# Nanobody mutations against bacterial arsenate reductase

Target, a bacterial arsenate reductase: MKVLKLFGITSCDSCKSAQRWLEEHDIEYQFHDLRQDGLEVQMLERWSDNLGWEKLLNKRSLTWRRIPEMDRENLTKARAIALMLENSTLVKRPVLERGKFTGVGFSADGYARVFKKDGR

Starting nanobody, numbered sequentially along the chain: EVQLLESGGGEVQPGGSLRLSCAASGFTFSDYPMSWYRQAPGKQREWVSTIVTEDITLYAESVKGRFTISRDNAKNTLYLQMSSLRAEDTAVYYCARLDKKINNFRDPANARVWGQGTLVTVKP

This is the structural model for those sequences.
């Protein structure tokens, strides 16, 4: 059975929009709230391997802008994962997993492209 | 039974160094993030450092650059190397095991398994 997983934060507008889009298209999914259900290093490592940690990192957050420049300039994969574990708002939301596919963020056009082979 | 036992505390002069150890038993040590917390007299317990893997470490701002957290998974032991010690580092230091799914380790209330503590005194 293919289990579609959507990771985010319940109050996040992009996460709400992704959930609505999936529901309107009759696509079953499991939602994982990064704050209530937790964030594990294995999740971040898996997503980083598929996307690259740079694409996963939310540089538009206030949390990111508060990080000293020295700590942002020489960021390694391990350091980026540590920052995201400390502050889940640094993870781009939502994260979509379908089998080996991983995507971040939401747009209706983006999701339509991901799911167009499913006849919707 | 899950147990954590701290050692290595003692008295030291300002600018000195100490190495704390935490011996763990009763669980698969390598599977869990581990933390150090400390409690100074009259103060609330505060976060010092967390190690998730050997390569993923985090530090409170007050200790960054002076303290190094590490682990030896073969010996089931967590370490805290403290250097450039200051009077404000005087506290009882506690080892704690975190849940595998946690993103708010700065709050001591989120740690469920604690050691008994080891006292570090930095003389004035």
């Amino acid at each position: 059975m293919k289990v579609l997983k959507l990771f985010g934060i319940t109050s996040c507008d992009s996460c709400k929009s992704a959930q609505r889009w999936l529901e309107e298209h009759d696509i079953e999914y499991q939602f994982h709230d990064l704050r209530q259900d937790g964030l594990e290093v294995q999740m971040l490592e898996r997503w980083s391997d598929n996307l690259g940690w740079e694409k996963l990192l939310n540089k538009r957050s206030l949390t990111w802008r508060r990080i000293p420049e020295m700590d942002r300039e020489n960021l390694t994969k391990a350091r980026a994962i540590a920052l995201m574990l400390e502050n889940s708002t640094l993870v781009k939301r939502p994260v979509l997993e379908r089998g080996k596919f991983t995507g971040v963020g939401f747009s209706a056009d983006g999701y339509a492209r991901v799911f167009k082979k499913d006849g919707r | 039974e899950v147990q954590l036992l701290e050692s290595g505390g003692g008295e030291v002069q300002p600018g000195g160094s100490l190495r704390l150890s935490c011996a763990a038993s009763g669980f698969t040590f390598s599977d869990y993030p581990m933390s150090w917390y400390r409690q100074a007299p009259g103060k609330q317990r505060e976060w010092v450092s967390t190690i998730v893997t050997e390569d993923i470490t985090l530090y409170a701002e007050s200790v960054k650059g002076r303290f190094t957290i590490s682990r030896d998974n073969a010996k089931n032991t967590l370490y805290l190397q403290m250097s450039s010690l200051r009077a404000e580092d005087t506290a009882v230091y506690y080892c704690a095991r975190l849940d595998k799914k946690i993103n708010n380790f700065r709050d001591p209330a989120n740690a469920r398994v604690w050691g008994q503590g080891t006292l570090v005194t930095v003389k004035p």

Every structure and binding verdict here is a prediction drawn from a computer model of the interface, not a measurement.

Trial 1. For Thr57→Ser in the nanobody's CDR2, the predicted binding verdict was neutral. Serine kept the hydroxyl and gave up only a methyl group. Neither version could be placed reliably on the target, and the starting design remained the baseline.

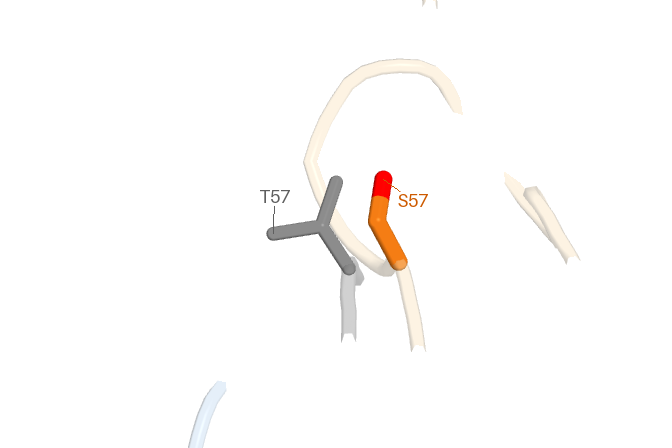
Thr57→Ser, with the old side chain gray and the new one orange; target residues, blue in close-ups, are too distant to appear here. Only one of the repeated predictions is pictured each time, with dashes for its possible hydrogen bonds; the text goes by what most predictions agree on, which may be fewer bonds.

Trial 2. For binding to the target, Leu58→Glu in CDR2 with Lys100→Glu and Ile102→Leu in CDR3 was predicted to be harmful. Both loops became more negative, but with no trustworthy pose before or after, the decline could not be traced to a contact. The baseline was kept.

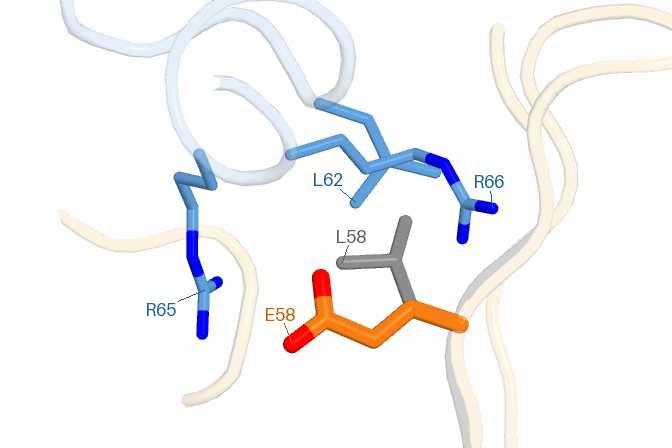
Leu58→Glu, superposed, with target Leu62, Arg65 and Arg66.

Trial 3. With Leu58→Tyr and Lys100→Arg, the modelled interaction was undermined. The pair added an aromatic ring to CDR2 and preserved a positive charge in CDR3. The docking stayed too uncertain to explain the result, and neither mutation was retained.

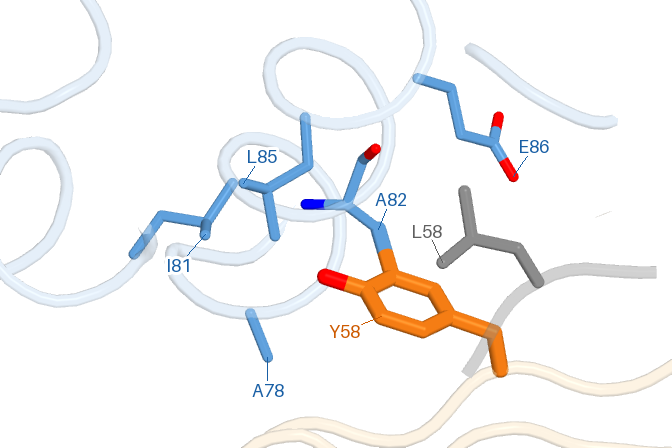
Leu58→Tyr with target Ala78, Ile81, Ala82, Leu85 and Glu86.

Trial 4. In the variant carrying Ile56→Thr in CDR2 and Arg106→Lys in CDR3, interaction with the target was predicted to be disfavoured. Position 56 became smaller and more polar, while 106 stayed positive. No dependable pose emerged, and both were dropped.

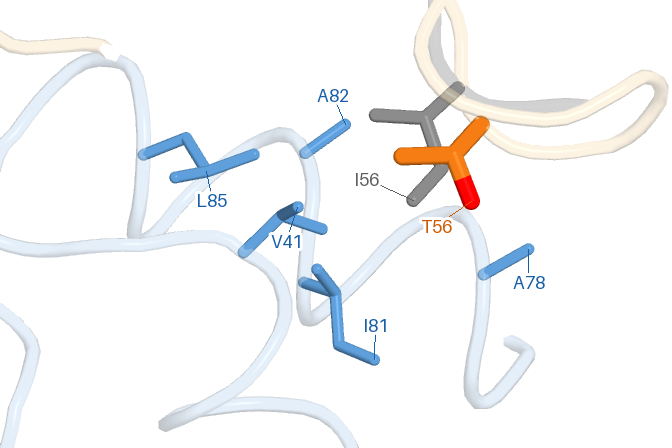
Ile56→Thr with target Val41, Ala78, Ile81, Ala82 and Leu85.

Trial 5. Here Asp55→Leu and Ile56→Phe in CDR2, with Phe105→His in CDR3, lowered predicted binding. A more hydrophobic CDR2 did not settle the nanobody onto a site in this combination, and the baseline stood.

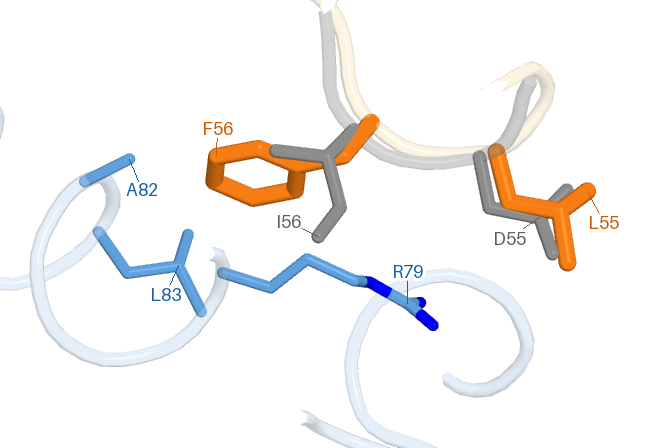
Asp55→Leu and Ile56→Phe, superposed, with target Arg79, Ala82 and Leu83.

Trial 6. For Asp55→Pro with Asn103→Asp, the computed verdict was unfavourable. Proline restricts the backbone, and the pair in effect moved a negative charge from CDR2 to CDR3. The unresolved pose left it unclear which mattered, and both were discarded.

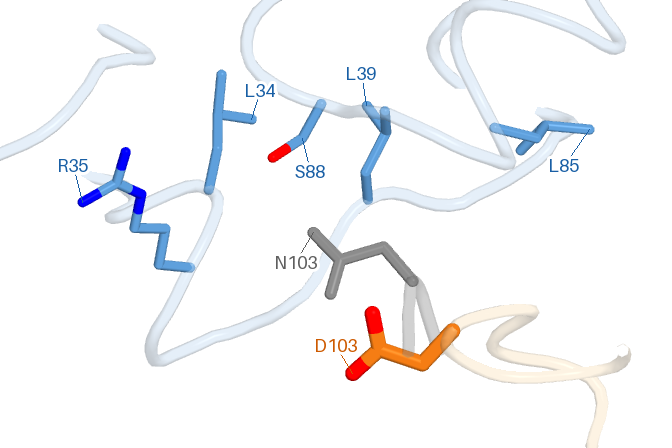
Asn103→Asp with target Leu34, Arg35, Leu39, Leu85 and Ser88.

Trial 7. For predicted binding, combining Thr57→Ser, Ile102→Met and Arg106→Glu was harmful. Ser57 alone had been neutral, which pointed towards the flexible methionine or the charge reversal, although there were no reliable contacts to confirm this. None was kept.

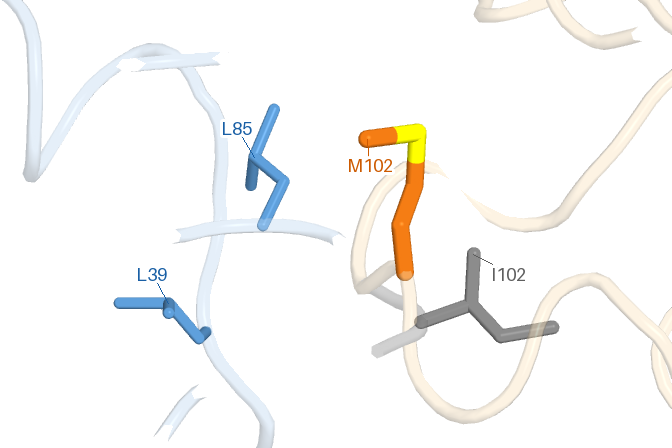
Ile102→Met with target Leu39 and Leu85.

Trial 8. Due to Ile56→Lys, the predicted interaction was weakened, and isoleucine stayed. A branched hydrocarbon had given way to a long, charged side chain. This single mutation suggested that isoleucine suited the position better, but the uncertain placement could not show why.

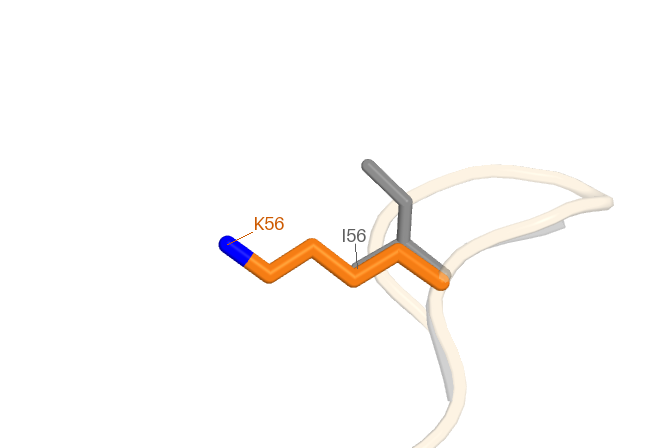
Ile56→Lys, superposed, with no target residue near enough to draw.

Trial 9. With Val52→Ala in CDR2 and Ile102→Pro and Asn103→Asp in CDR3, the modelled interaction was disfavoured. The set trimmed hydrophobic bulk, constrained the backbone and added a charge. It produced no credible binding mode to interpret and was not adopted.

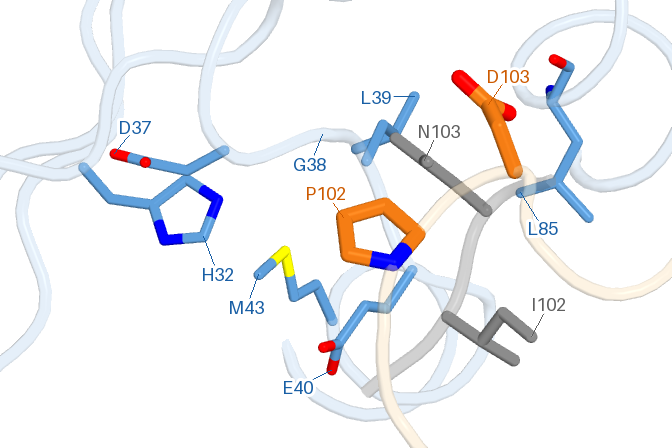
Ile102→Pro and Asn103→Asp, superposed, with target residues including Asp37, Gly38, Leu39 and Glu40.

Trial 10. Here Val52→Phe and Arg106→His raised predicted binding greatly. Where the starting design had no reliable pose, this one took up a defined position. Phe52 in CDR2 rested against target Val41 and Leu85, and His106 in CDR3 lay against target Glu86 and hydrogen-bonded to it. The phenyl ring plausibly covered a hydrophobic patch better than valine could, while histidine offered the carboxylate a compact donor. Their contributions could not be separated, and both entered the baseline.

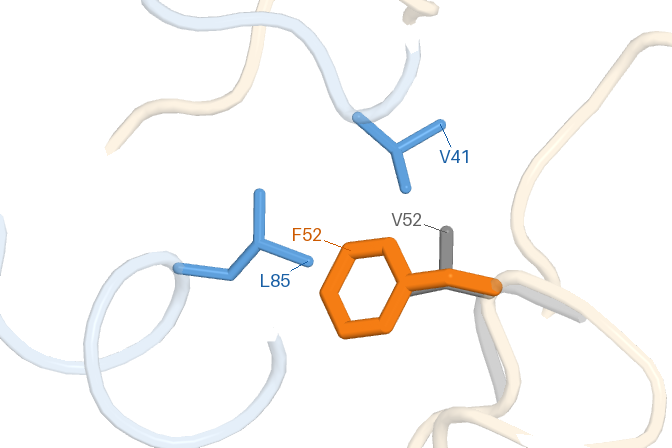
Val52→Phe with target Val41 and Leu85.

Trial 11. For Asp55→Glu, the predicted verdict was favourable. This CDR2 side chain kept its charge and grew by a methylene group. It only grazed target Ala78 both before and after, so the contacts did not explain the gain. Glu55 was carried forward.

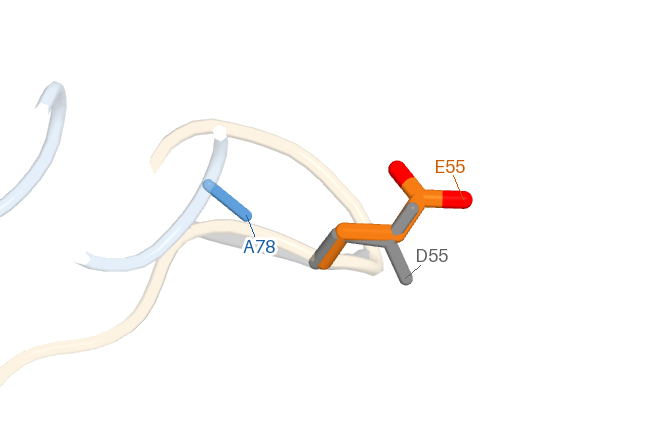
Asp55→Glu with target Ala78.

Trial 12. For binding to the target, the CDR3 mutations Lys101→Tyr, Ile102→Tyr and Phe105→Ile were predicted to be beneficial. Lys101 had leaned on target Glu40. Tyr101 packed against target Leu39, Glu40 and Leu85 and hydrogen-bonded to the backbone of Val41. It also took over the main-chain hydrogen bond to target Leu39 from position 102. There, Ile102 had lain against Leu39, whereas Tyr102 reached target Ile9, Leu34, Arg35 and Ser88. Ile105 touched target Glu86, as the phenylalanine had. Elsewhere, nanobody Ile56 gained contact with target Glu45, and nanobody Lys100 with target Gln36 and Asp37. Tyrosine's broad ring and polar tip probably suited this mixed surface, though the trial isolated no single mutation. All three joined the baseline.

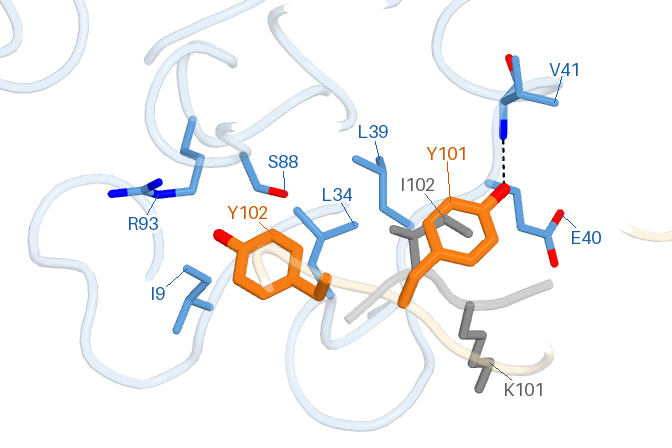
Lys101→Tyr and Ile102→Tyr, superposed, with target residues including Ile9, Leu34, Leu39, Glu40, Val41 and Ser88.

Trial 13. Due to Tyr102→Ile and Asn103→Tyr, the computed interaction was undermined. Position 102 lost its packing against target Ile9, Leu34, Arg35 and Ser88, and reclaimed the main-chain bond to target Leu39 from nanobody Tyr101. Asn103 had hydrogen-bonded with target Ser88, but Tyr103 lay along target Gln36, Asp37 and Gly38, bonding to the Gln36 backbone. The pose shifted, and nanobody Lys100 lost its hold on that stretch. New contacts from Tyr101 to target His32, Gly38 and Met43 apparently did not compensate. The baseline was unchanged.

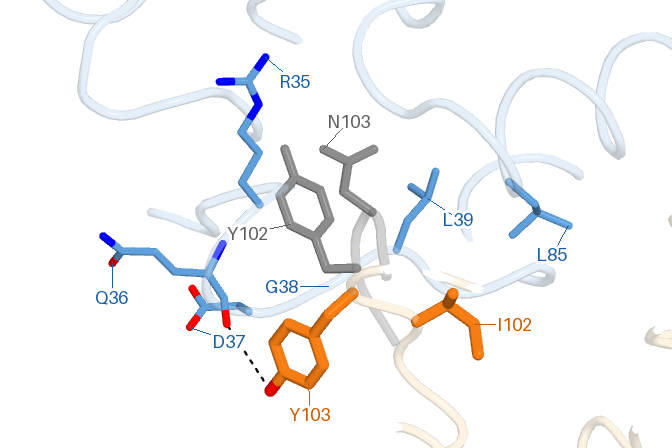
Tyr102→Ile and Asn103→Tyr, superposed, with target Arg35 through Leu39 and Leu85.

Trial 14. In the Tyr101→Val variant, interaction with the target was predicted to be disfavoured. Valine preserved the main-chain bond to target Leu39 but lost the packing against Leu39, Glu40 and Leu85 and the hydrogen bond to the Val41 backbone. Nanobody Ile56 also parted from target Glu45, and nanobody Lys100 from target Gln36 and Asp37. Backbone pairing therefore seemed to be only part of this position's role, with the rest needing a reach and polarity that valine lacks. Tyr101 stayed.

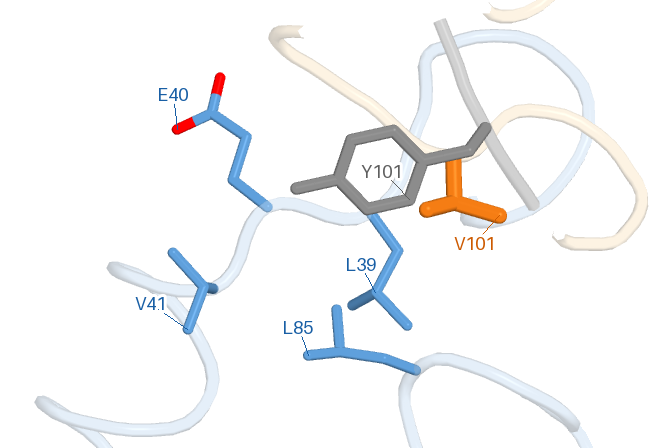
Tyr101→Val with target Leu39, Glu40, Val41 and Leu85.

Trial 15. Here Phe52→Met and Thr53→Arg in CDR2 lowered predicted binding sharply. Phe52 had covered target Val41 and Leu85, while Thr53 had only brushed target Val41 and Glu45. The variant could no longer be placed with confidence. Losing the flat ring, crowding the interface with arginine, or both might have been responsible, and the nearby acidic Glu45 evidently offered no rescue. Both mutations were rejected.

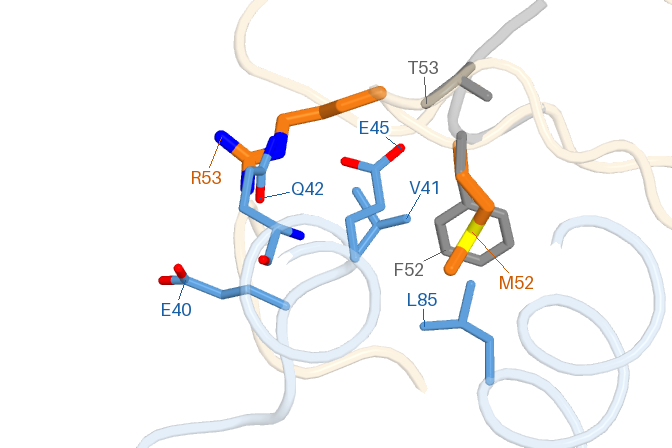
Phe52→Met and Thr53→Arg, superposed, with target Glu40, Val41, Gln42, Glu45 and Leu85.

Trial 16. For Asn103→Thr, the predicted verdict was strongly unfavourable. Asn103 had sat against target Ser88 with reciprocal hydrogen bonds, each residue engaging the other's backbone. Thr103 met target Arg35 instead, and the nanobody shifted. Its Tyr101 gained target His32 and Met43, and its Tyr102 paired with the target's Leu39 backbone, but Ile56 left target Glu45 and Lys100 left target Gln36 and Asp37. The shorter, branched threonine probably could not reproduce the amide's geometry, just as the bulky tyrosine in trial 13 had not kept these bonds. Asn103 was retained.

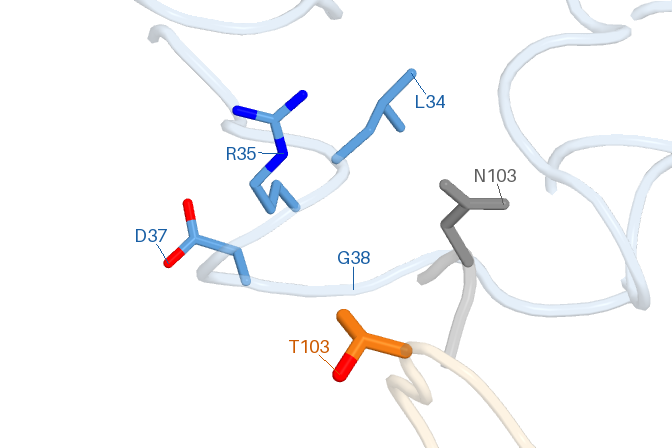
Asn103→Thr, superposed, with target Leu34, Arg35, Asp37 and Gly38.

Trial 17. For modelled binding, Leu58→Arg with Ile105→Tyr was very harmful. Leu58 had packed against target Ala82 and Glu86, and Ile105 against the same glutamate. No reliable pose survived the change. Although either new side chain could in principle hydrogen-bond to a carboxylate, their greater length and polarity may have spoiled the fit against this helix. Size at 105 alone seemed an incomplete explanation, since phenylalanine had fitted there earlier. Neither was kept.

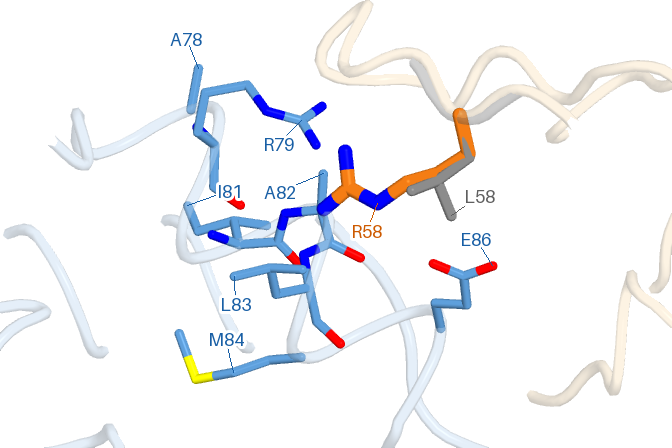
Leu58→Arg, superposed, with target residues including Arg79, Ala82, Leu83 and Glu86.

Trial 18. Due to Lys100→Leu, the predicted interaction was severely undermined. Lys100 had hydrogen-bonded to the backbone of target Gln36 and lain against Asp37, whereas the leucine variant had no dependable placement. Leucine lacks both a side-chain donor and a positive charge, which likely made it a poor partner for this polar, acidic spot. Lysine remained.

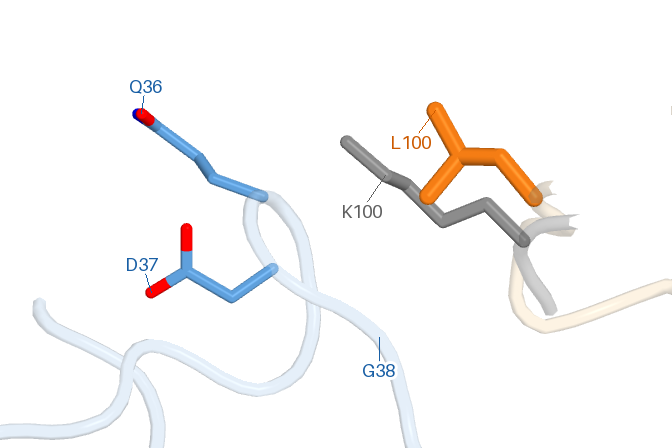
Lys100→Leu, superposed, with target Gln36, Asp37 and Gly38.

The best design overall came from trial 12 and carried Val52→Phe, Asp55→Glu, Lys101→Tyr, Ile102→Tyr, Phe105→Ile and Arg106→His. It had a confidently modelled interface and was predicted to bind far better than the starting nanobody.

Final sequence: EVQLLESGGGEVQPGGSLRLSCAASGFTFSDYPMSWYRQAPGKQREWVSTIFTEEITLYAESVKGRFTISRDNAKNTLYLQMSSLRAEDTAVYYCARLDKYYNNIHDPANARVWGQGTLVTVKP

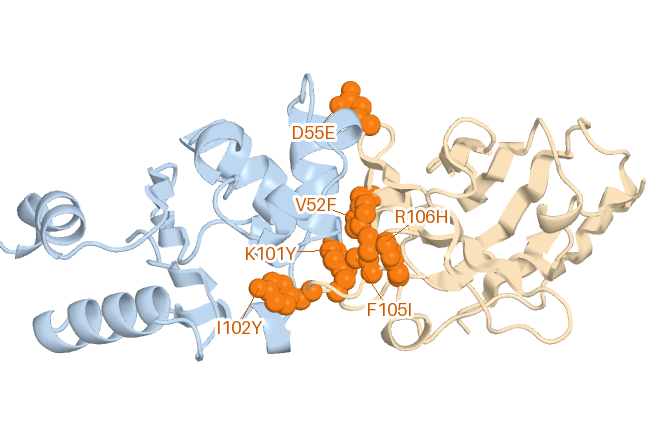
The whole final complex, with the target pale blue, the nanobody pale orange and side chains that differ from the start as orange spheres.

The predictions favoured a binder with a hydrophobic CDR2 face and a CDR3 that combined aromatic packing with specific hydrogen bonds. In CDR2, this meant an aromatic ring at 52 over target Val41 and Leu85, aliphatic Ile56 against target Glu45, Ala78, Ile81 and Ala82, and Leu58 against target Ala82 and Glu86. Thr57 bonded to target Arg79 through its own backbone, and glutamate was preferred to aspartate at 55 for no evident structural reason.

In CDR3, single mutations gave the clearest support to lysine at 100 beside target Gln36 and Asp37, tyrosine at 101 along target Leu39 to Val41, and asparagine at 103 against target Ser88. Tyr102 near target Ile9 and Leu34, and Ile105 and His106 at target Glu86, were favoured only as parts of combinations. The predictions argued against lysine at 56, a hydrophobic replacement at 100, a small side chain at 101 and loss of the amide at 103. With less certainty about the individual cause, they also argued against removing the ring at 52 or 102 and placing arginine at 53 or 58.